# Side-chain changes in a minibinder against ribosomal protein uL22

The target is bacterial large ribosomal subunit protein uL22.

Target sequence: MDSRAVTRYISQSSRKIRKTLALVKGKNVDHALNILHFSKEKAATVIEKTLRSALSNLMQGEEGQDVSADSVTIKEAFVNGGPVQKRFRARAQGRAARIRRPSSHLTIVITDGKN

Starting binder: MSKEEKREELEERLAELGEMAVNAIFLYGKAVQEAERAGGGPEYEKLERIQREEVRRYNIIIEEIKEVMEKLRNL

Co-folded model of the target and the binder:
């Protein structure tokens, strides 16, 4: 059984998020939650929130009720997107339009290892 | 209470129980890691008891989730 959660529009670079993801990829979620909770890395907060969301989704599903507390691992964790550099505008010409900067999208998939 | 109001109440409880289960998993993992650092003796034995308590709590929460889901199915 797999459960998935996605957090979109994270205002951190994909490179920084991937660095912190490396700490928890493939680990049991009980261990990963503690690594993330006590981590000093800025990205750990959003990773922990995404992981907790995936776990809560699993627990609320019909098949999640057969899952032991220590049997869930992070199957996949990846980030799409990245920072977009702002273009300089001639400063004597008027206001730059406010542009919403695209940012990172985090996906975490957890599994109990059963099919 | 209306069918829709009962459904909302049960769904809110289900979300609450889901968060409680996640917290039990976190506390279990914390106790495991602290026991590894203790290595043995009375502190290790205390932390093993905490691990068992969090597993029990997790299992109780799972049973409550099953009950809430049964109620939702029967609405």
């Amino acid at each position: 059984m797999d459960s998935r959660a996605v957090t979109r529009y994270i205002s951190q670079s994909s490179r920084k998020i991937r660095k912190t993801l490396a700490l928890v990829k493939g680990k049991n979620v009980d261990h990963a939650l503690n690594i993330l909770h006590f981590s000093k890395e800025k990205a750990a907060t959003v990773i922990e929130k995404t992981l907790r969301s995936a776990l809560s989704n699993l627990m609320q599903g019909e098949e999640g009720q057969d899952v032991s507390a220590d049997s869930v691992t992070i199957k996949e964790a990846f980030v799409n997107g990245g920072p977009v550099q702002k273009r300089f505008r001639a400063r004597a010409q008027g206001r730059a339009a406010r542009i919403r900067r695209p940012s990172s999208h985090l996906t975490i998939v957890i599994t109990d290892g059963k099919n | 209470m209306s069918k829709e109001e009962k459904r909302e109440e049960l769904e809110e409880r289900l979300a609450e129980l889901g968060e409680m289960a996640v917290n039990a998993i976190f506390l279990y993992g914390k106790a495991v890691q602290e026991a590894e650092r203790a290595g043995g003796g009375p502190e290790y034995e205390k932390l093993e008891r905490i691990q068992r308590e969090e597993v029990r709590r997790y299992n109780i929460i799972i049973e409550e989730i099953k009950e809430v889901m049964e109620k939702l199915r029967n609405l």

Every structure and binding effect described here is computed rather than measured.

## F26L and K66I

After F26L and K66I, predicted affinity falls far below that of the reference, meaning the best design so far, here the starting binder. Binder Phe26, in helix 1, nestles against target Leu33, Asn34, His37 and Phe38, while Lys66, in helix 2, meets target Gln65. The variant cannot be placed reliably. Losing the broad aromatic ring is a plausible cause, but neither change is tested alone.

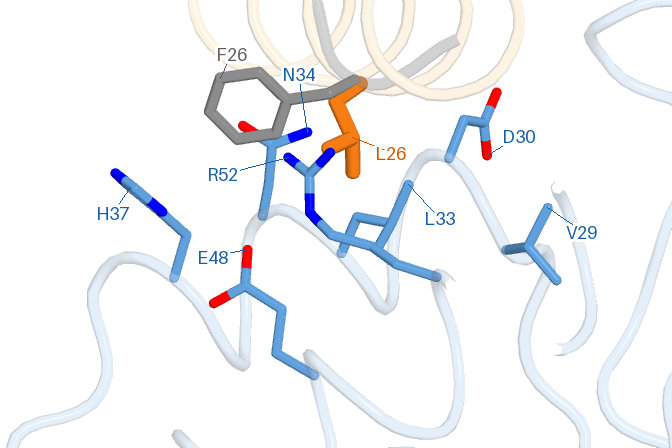
F26L on the reference pose, with the old side chain gray, the new one orange, and target residues including Leu33, Asn34 and His37 blue. Throughout, dashed lines are the polar contacts of just the one model drawn; the description keeps to bonds found in a majority of the models.

## M69L

M69L is expected to lower affinity sharply. Binder Met69, in helix 2, lies against target loop residues Gly61 and Glu62. The shorter, branched leucine may fit there less well, though no dependable pose emerges to show this.

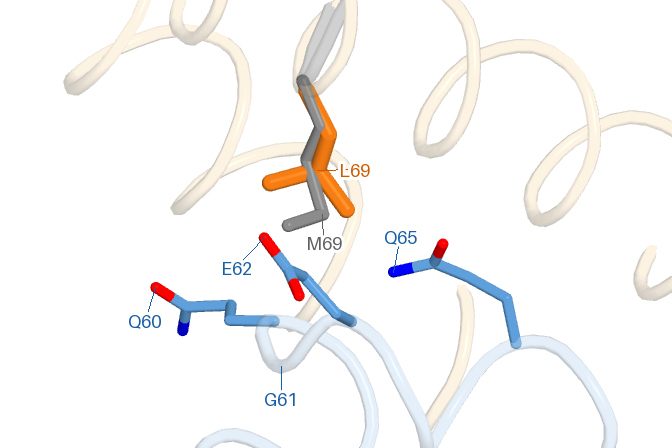
M69L on the reference pose, beside target Gln60, Gly61, Glu62 and Gln65.

## M69K

M69K is predicted to leave the binder better able to bind. Where methionine only rested against the loop, lysine hydrogen-bonds to target Gln65 and the backbone of Met59 and Gly61, and touches Gln60. Its flexible chain and terminal amine probably suit the exposed carbonyls where the target helix ends. Binder Gln33 loses contact with target Asn34, but M69K is carried forward.

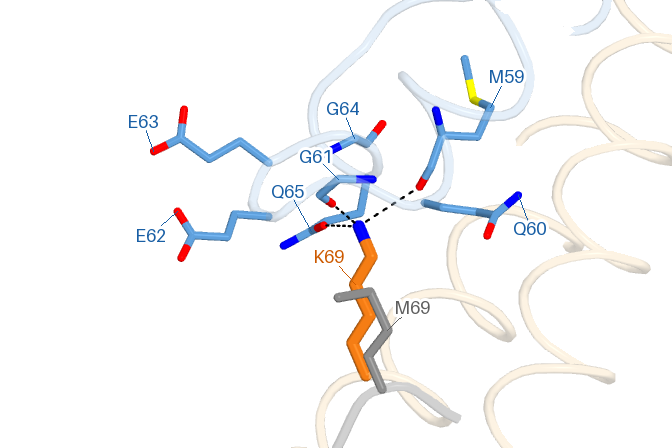
M69K with the target stretch from Met59 to Gln65.

## I62K

With I62K, the modelled interface is better than that of the reference. Binder Ile62, in helix 2, touches only target Gln65. Lysine keeps that contact, reaches target Met59 and forms hydrogen bonds with Gln65 and the backbone of Val67. Binder Lys69 gives up its bond to target Met59, yet I62K joins the reference.

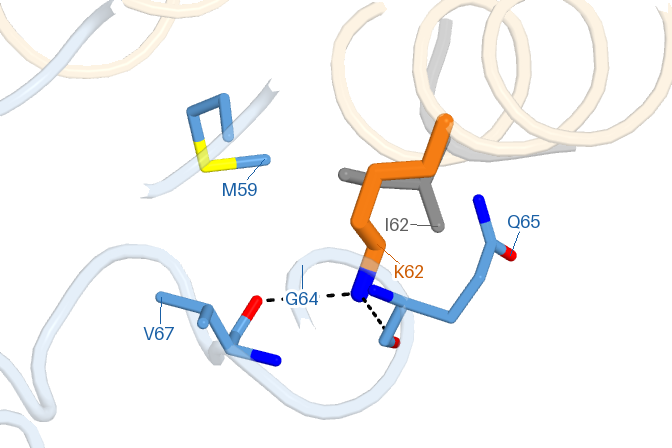
I62K beside target Met59, Gly64, Gln65 and Val67.

## L14F and A15S

Together, L14F and A15S give a binder predicted to be looser than the reference. In helix 1, Phe14 meets target Gln60 as leucine did, and position 15 stays marginal. Elsewhere, binder Ile65 leaves target Met59, and binder Lys69 loses a bond to the target's Gln60 backbone, so the cost may be indirect.

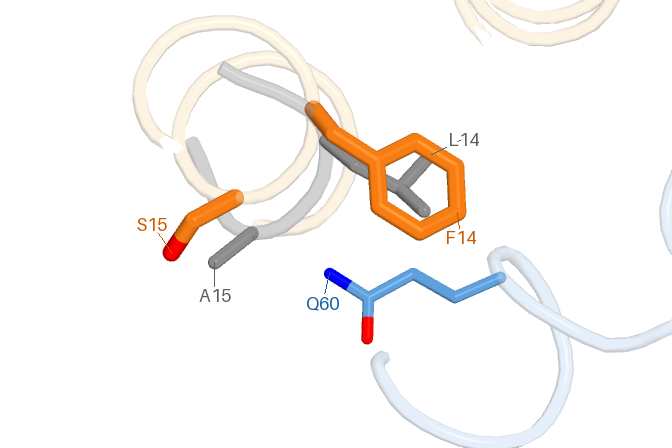
L14F and A15S beside target Gln60.

## L14E

After L14E, the binder shows a large predicted loss in affinity, and its position on the target becomes uncertain. Binder Leu14 offers target Gln60 a nonpolar surface. A carboxylate may be costly to shield from water here.

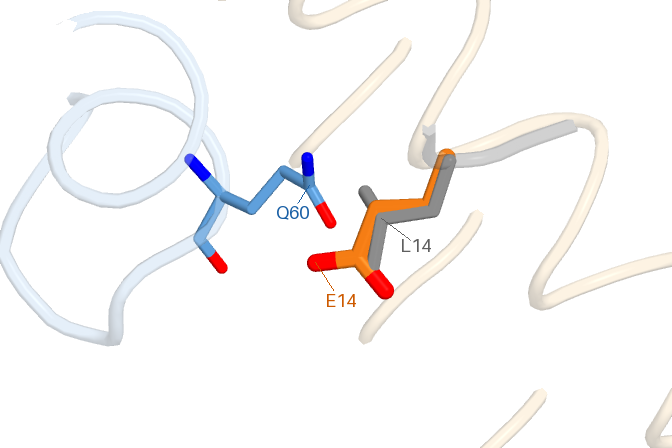
L14E on the reference pose, next to target Gln60.

## E19K and Y28F

E19K with Y28F is expected to lower affinity greatly. In helix 1, binder Glu19 only grazes target Ser56, while Tyr28 lies against target Asp30 and Asp70. One change reverses a charge and the other removes a hydroxyl near two acids. Without a trustworthy model or single variants, the cause remains open.

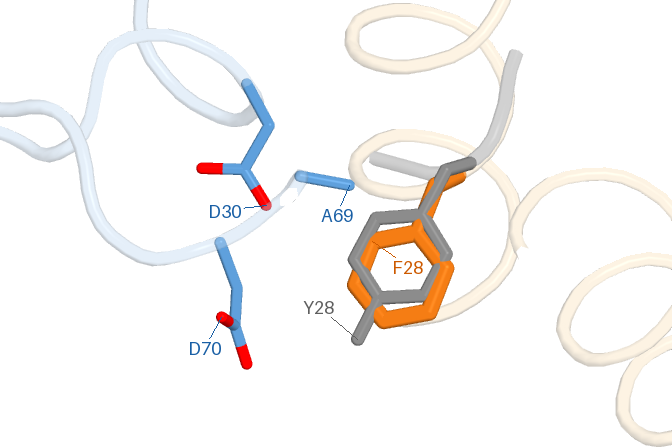
Y28F on the reference pose, near target Asp30, Ala69 and Asp70.

## Y58F and K62I

Y58F with K62I is predicted to leave the binder less able to bind. In helix 2, Phe58 still covers target Met59, Val67, Ser68 and Ala69, but lacks tyrosine's hydrogen bond to the Val67 backbone. Binder Ile62 loses lysine's bonds and merely brushes target Met59. Undoing I62K could account for the loss, so the hydroxyl's worth is unclear.

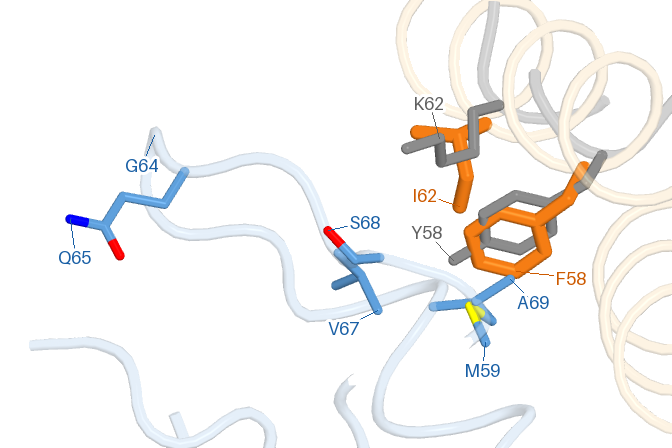
Y58F and K62I near target Met59, Gln65, Val67 and Ala69.

## K62T

With K62T, the modelled interface is about as good as that of the reference, which keeps Lys62. Threonine touches target Gln65 without lysine's hydrogen bonds. Binder Lys69 regains bonds to target Gln65 and the Met59 backbone while losing one to Gln60, an exchange that may compensate.

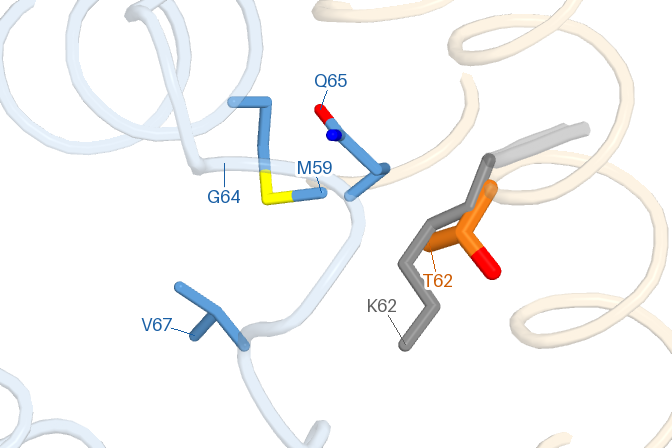
K62T beside target Met59, Gly64, Gln65 and Val67.

## K62N

The K62N design is a looser predicted binder than the reference. Asparagine keeps a bond to the backbone of target Gln65 but misses Val67, and binder positions 62 and 65 both lose target Met59. Since threonine is tolerated without hydrogen bonds, the reduced packing around Met59 may matter more.

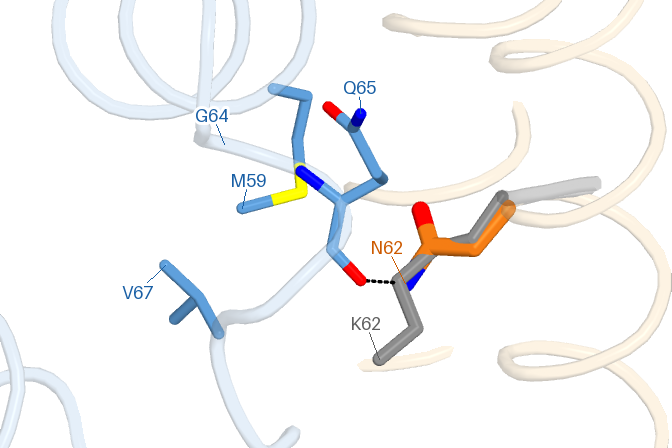
K62N beside target Met59, Gly64, Gln65 and Val67.

## E19R and V22M

After E19R and V22M, computed affinity drops steeply, and no credible complex emerges. Binder Val22, in helix 1, fits against target Arg52, Leu55 and Ser56. Methionine may crowd that spot, or the new arginine may repel target Arg52. This design cannot separate the two.

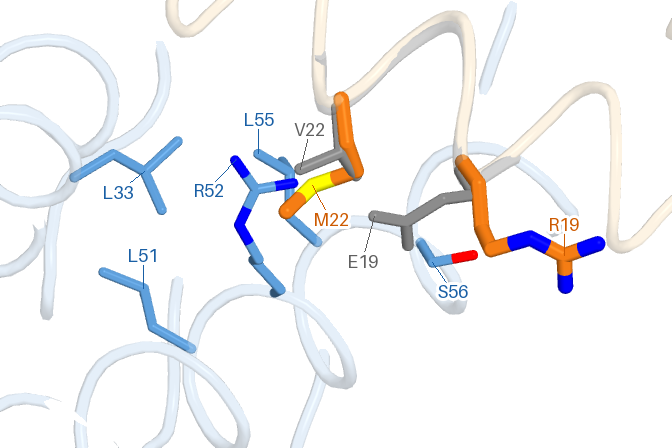
V22M and E19R on the reference pose, near target Arg52, Leu55 and Ser56.

## G18Y

G18Y is expected to leave affinity roughly intact, and is not kept. Binder Gly18, in helix 1, scarcely reaches the target, whereas tyrosine lies on target Met59 and Gln60. However, binder Leu14 loses Gln60, and binder Lys62 and Ile65 lose Met59, so the ring seems largely to replace existing packing.

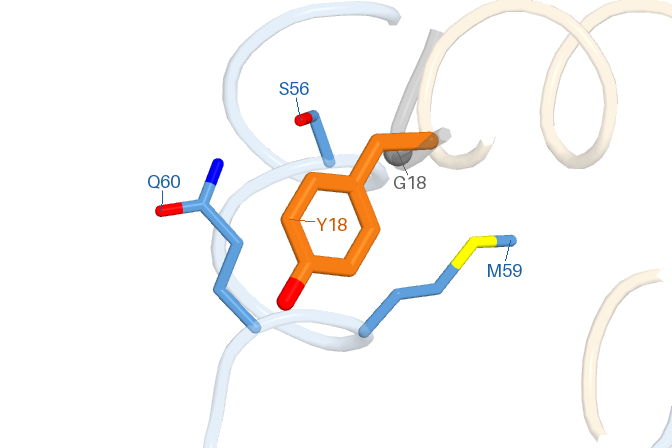
G18Y beside target Ser56, Met59 and Gln60.

## I25E and K30L

I25E with K30L is predicted to leave the binder far less able to bind. In helix 1, Ile25 sits against target Asp30, Leu55 and Ala69, and Lys30 leans on target Phe38. Glutamate would bring a charge among nonpolar groups and next to an acid. That is a likely penalty, though the changes are paired and the pose is unresolved.

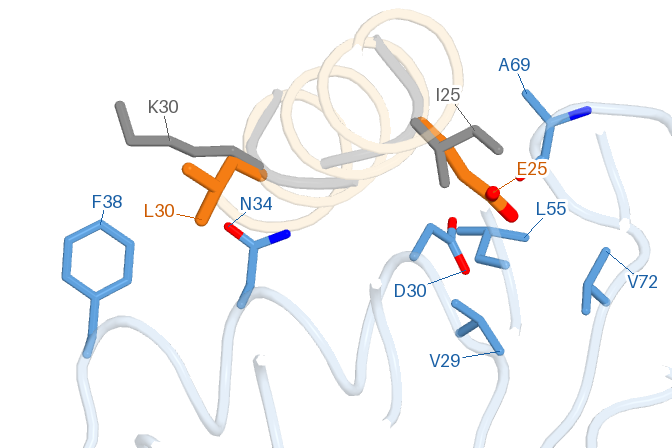
I25E and K30L on the reference pose, near target Asp30, Phe38, Leu55 and Ala69.

## K30Q

With K30Q, the modelled interface roughly equals that of the reference, which stays unchanged. Glutamine only skims target Asn34 and Phe38, suggesting that the contact between binder Lys30 and target Phe38 contributes little.

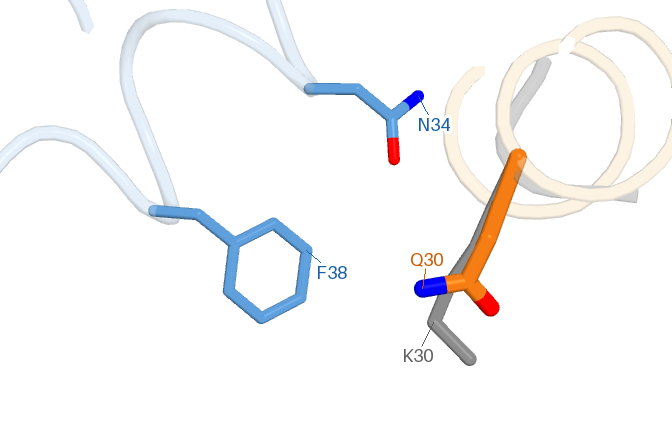
K30Q beside target Asn34 and Phe38.

## N23D and Y58L

N23D and Y58L give a binder predicted to be tighter than the reference, and both are carried forward. In helix 1, binder Asp23 turns asparagine's hydrogen bond with target Arg52 into a salt bridge. Binder Leu58 retains only target Ala69 among tyrosine's partners. The charge pair is an appealing explanation, but neither change is isolated.

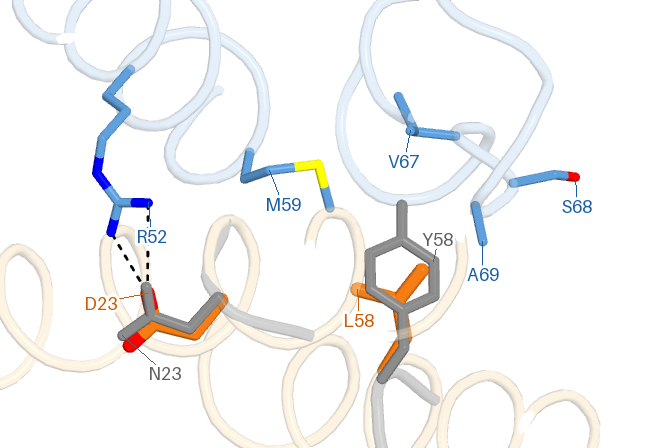
N23D and Y58L with target Arg52, Met59, Val67 and Ala69.

## D23N and G29R

After D23N and G29R, predicted affinity lies far below that of the reference. Binder Asn23 lacks the charge that pairs with target Arg52. Binder Gly29 lightly touches target Asp30 and Asn34, perhaps leaving too little room for arginine. No reliable structure is available to tell these effects apart.

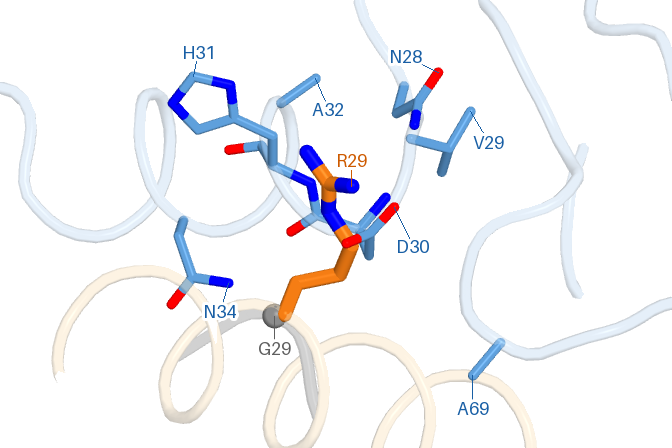
G29R on the reference pose, near target Asp30, His31 and Asn34.

## Y28T and K69L

Y28T with K69L is expected to lower affinity. Binder Tyr28 covers target Asp30, Ala69 and Asp70, whereas the small threonine finds no lasting partner. Binder Leu69 touches target Glu62 but cannot make lysine's hydrogen bonds to the backbone of Gln60 and Gly61. Either loss could contribute.

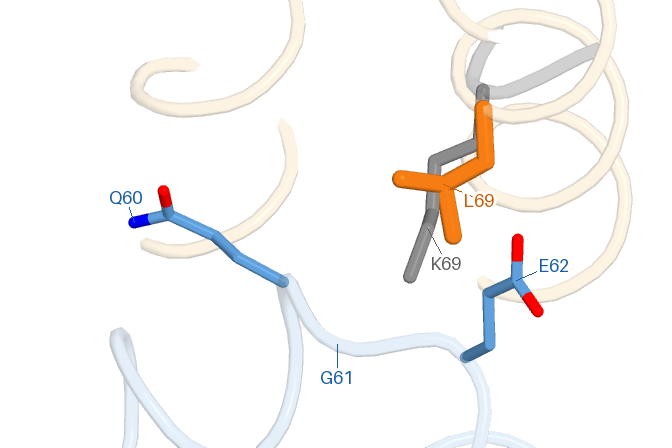
K69L beside target Gln60, Gly61 and Glu62.

## The resulting binder

The best design carries N23D, Y58L, I62K and M69K. It is predicted to bind far better than the starting binder, and its interface is modelled with confidence.

Final sequence: MSKEEKREELEERLAELGEMAVDAIFLYGKAVQEAERAGGGPEYEKLERIQREEVRRLNIIKEEIKEVKEKLRNL

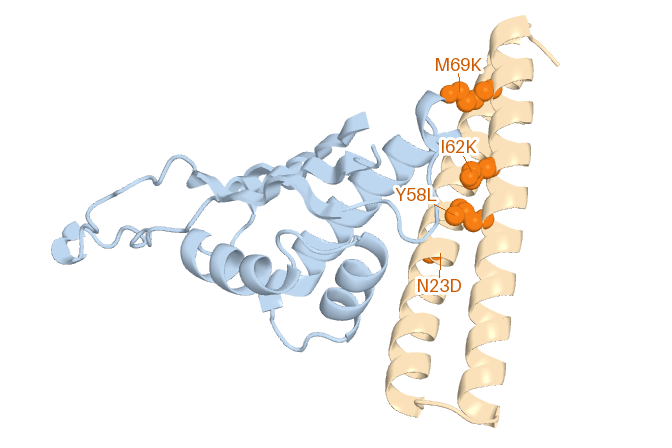
The whole complex, with the target pale blue, the binder pale orange and side chains that differ from the start as orange spheres.

## What uL22 wants from a binder

Along binder helix 1, the predictions favor nonpolar and aromatic packing: Leu14 on target Gln60, compact Val22 and Ile25 around target Leu55, Phe26 against target Leu33, His37 and Phe38, and Tyr28 by target Asp30 and Asp70. They also favor acids near target Arg52, which forms salt bridges with binder Glu19 and Asp23 in the final model. Apart from Leu14, this evidence comes from contacts and paired changes.

The clearest predicted gains lie in helix 2, where lysines at 62 and 69 donate hydrogen bonds to the target backbone in and beside a loop. Threonine serves about as well at 62. The binder also tolerates tyrosine at 18, glutamine at 30 and, alongside Asp23, leucine at 58.

The predictions argue against glutamate at binder position 14, isoleucine or asparagine at 62, and leucine at 69. More tentatively, they disfavor positive charge at 19, an acid at 25, extra bulk at 22 or 29, and loss of the rings at 26 and 28.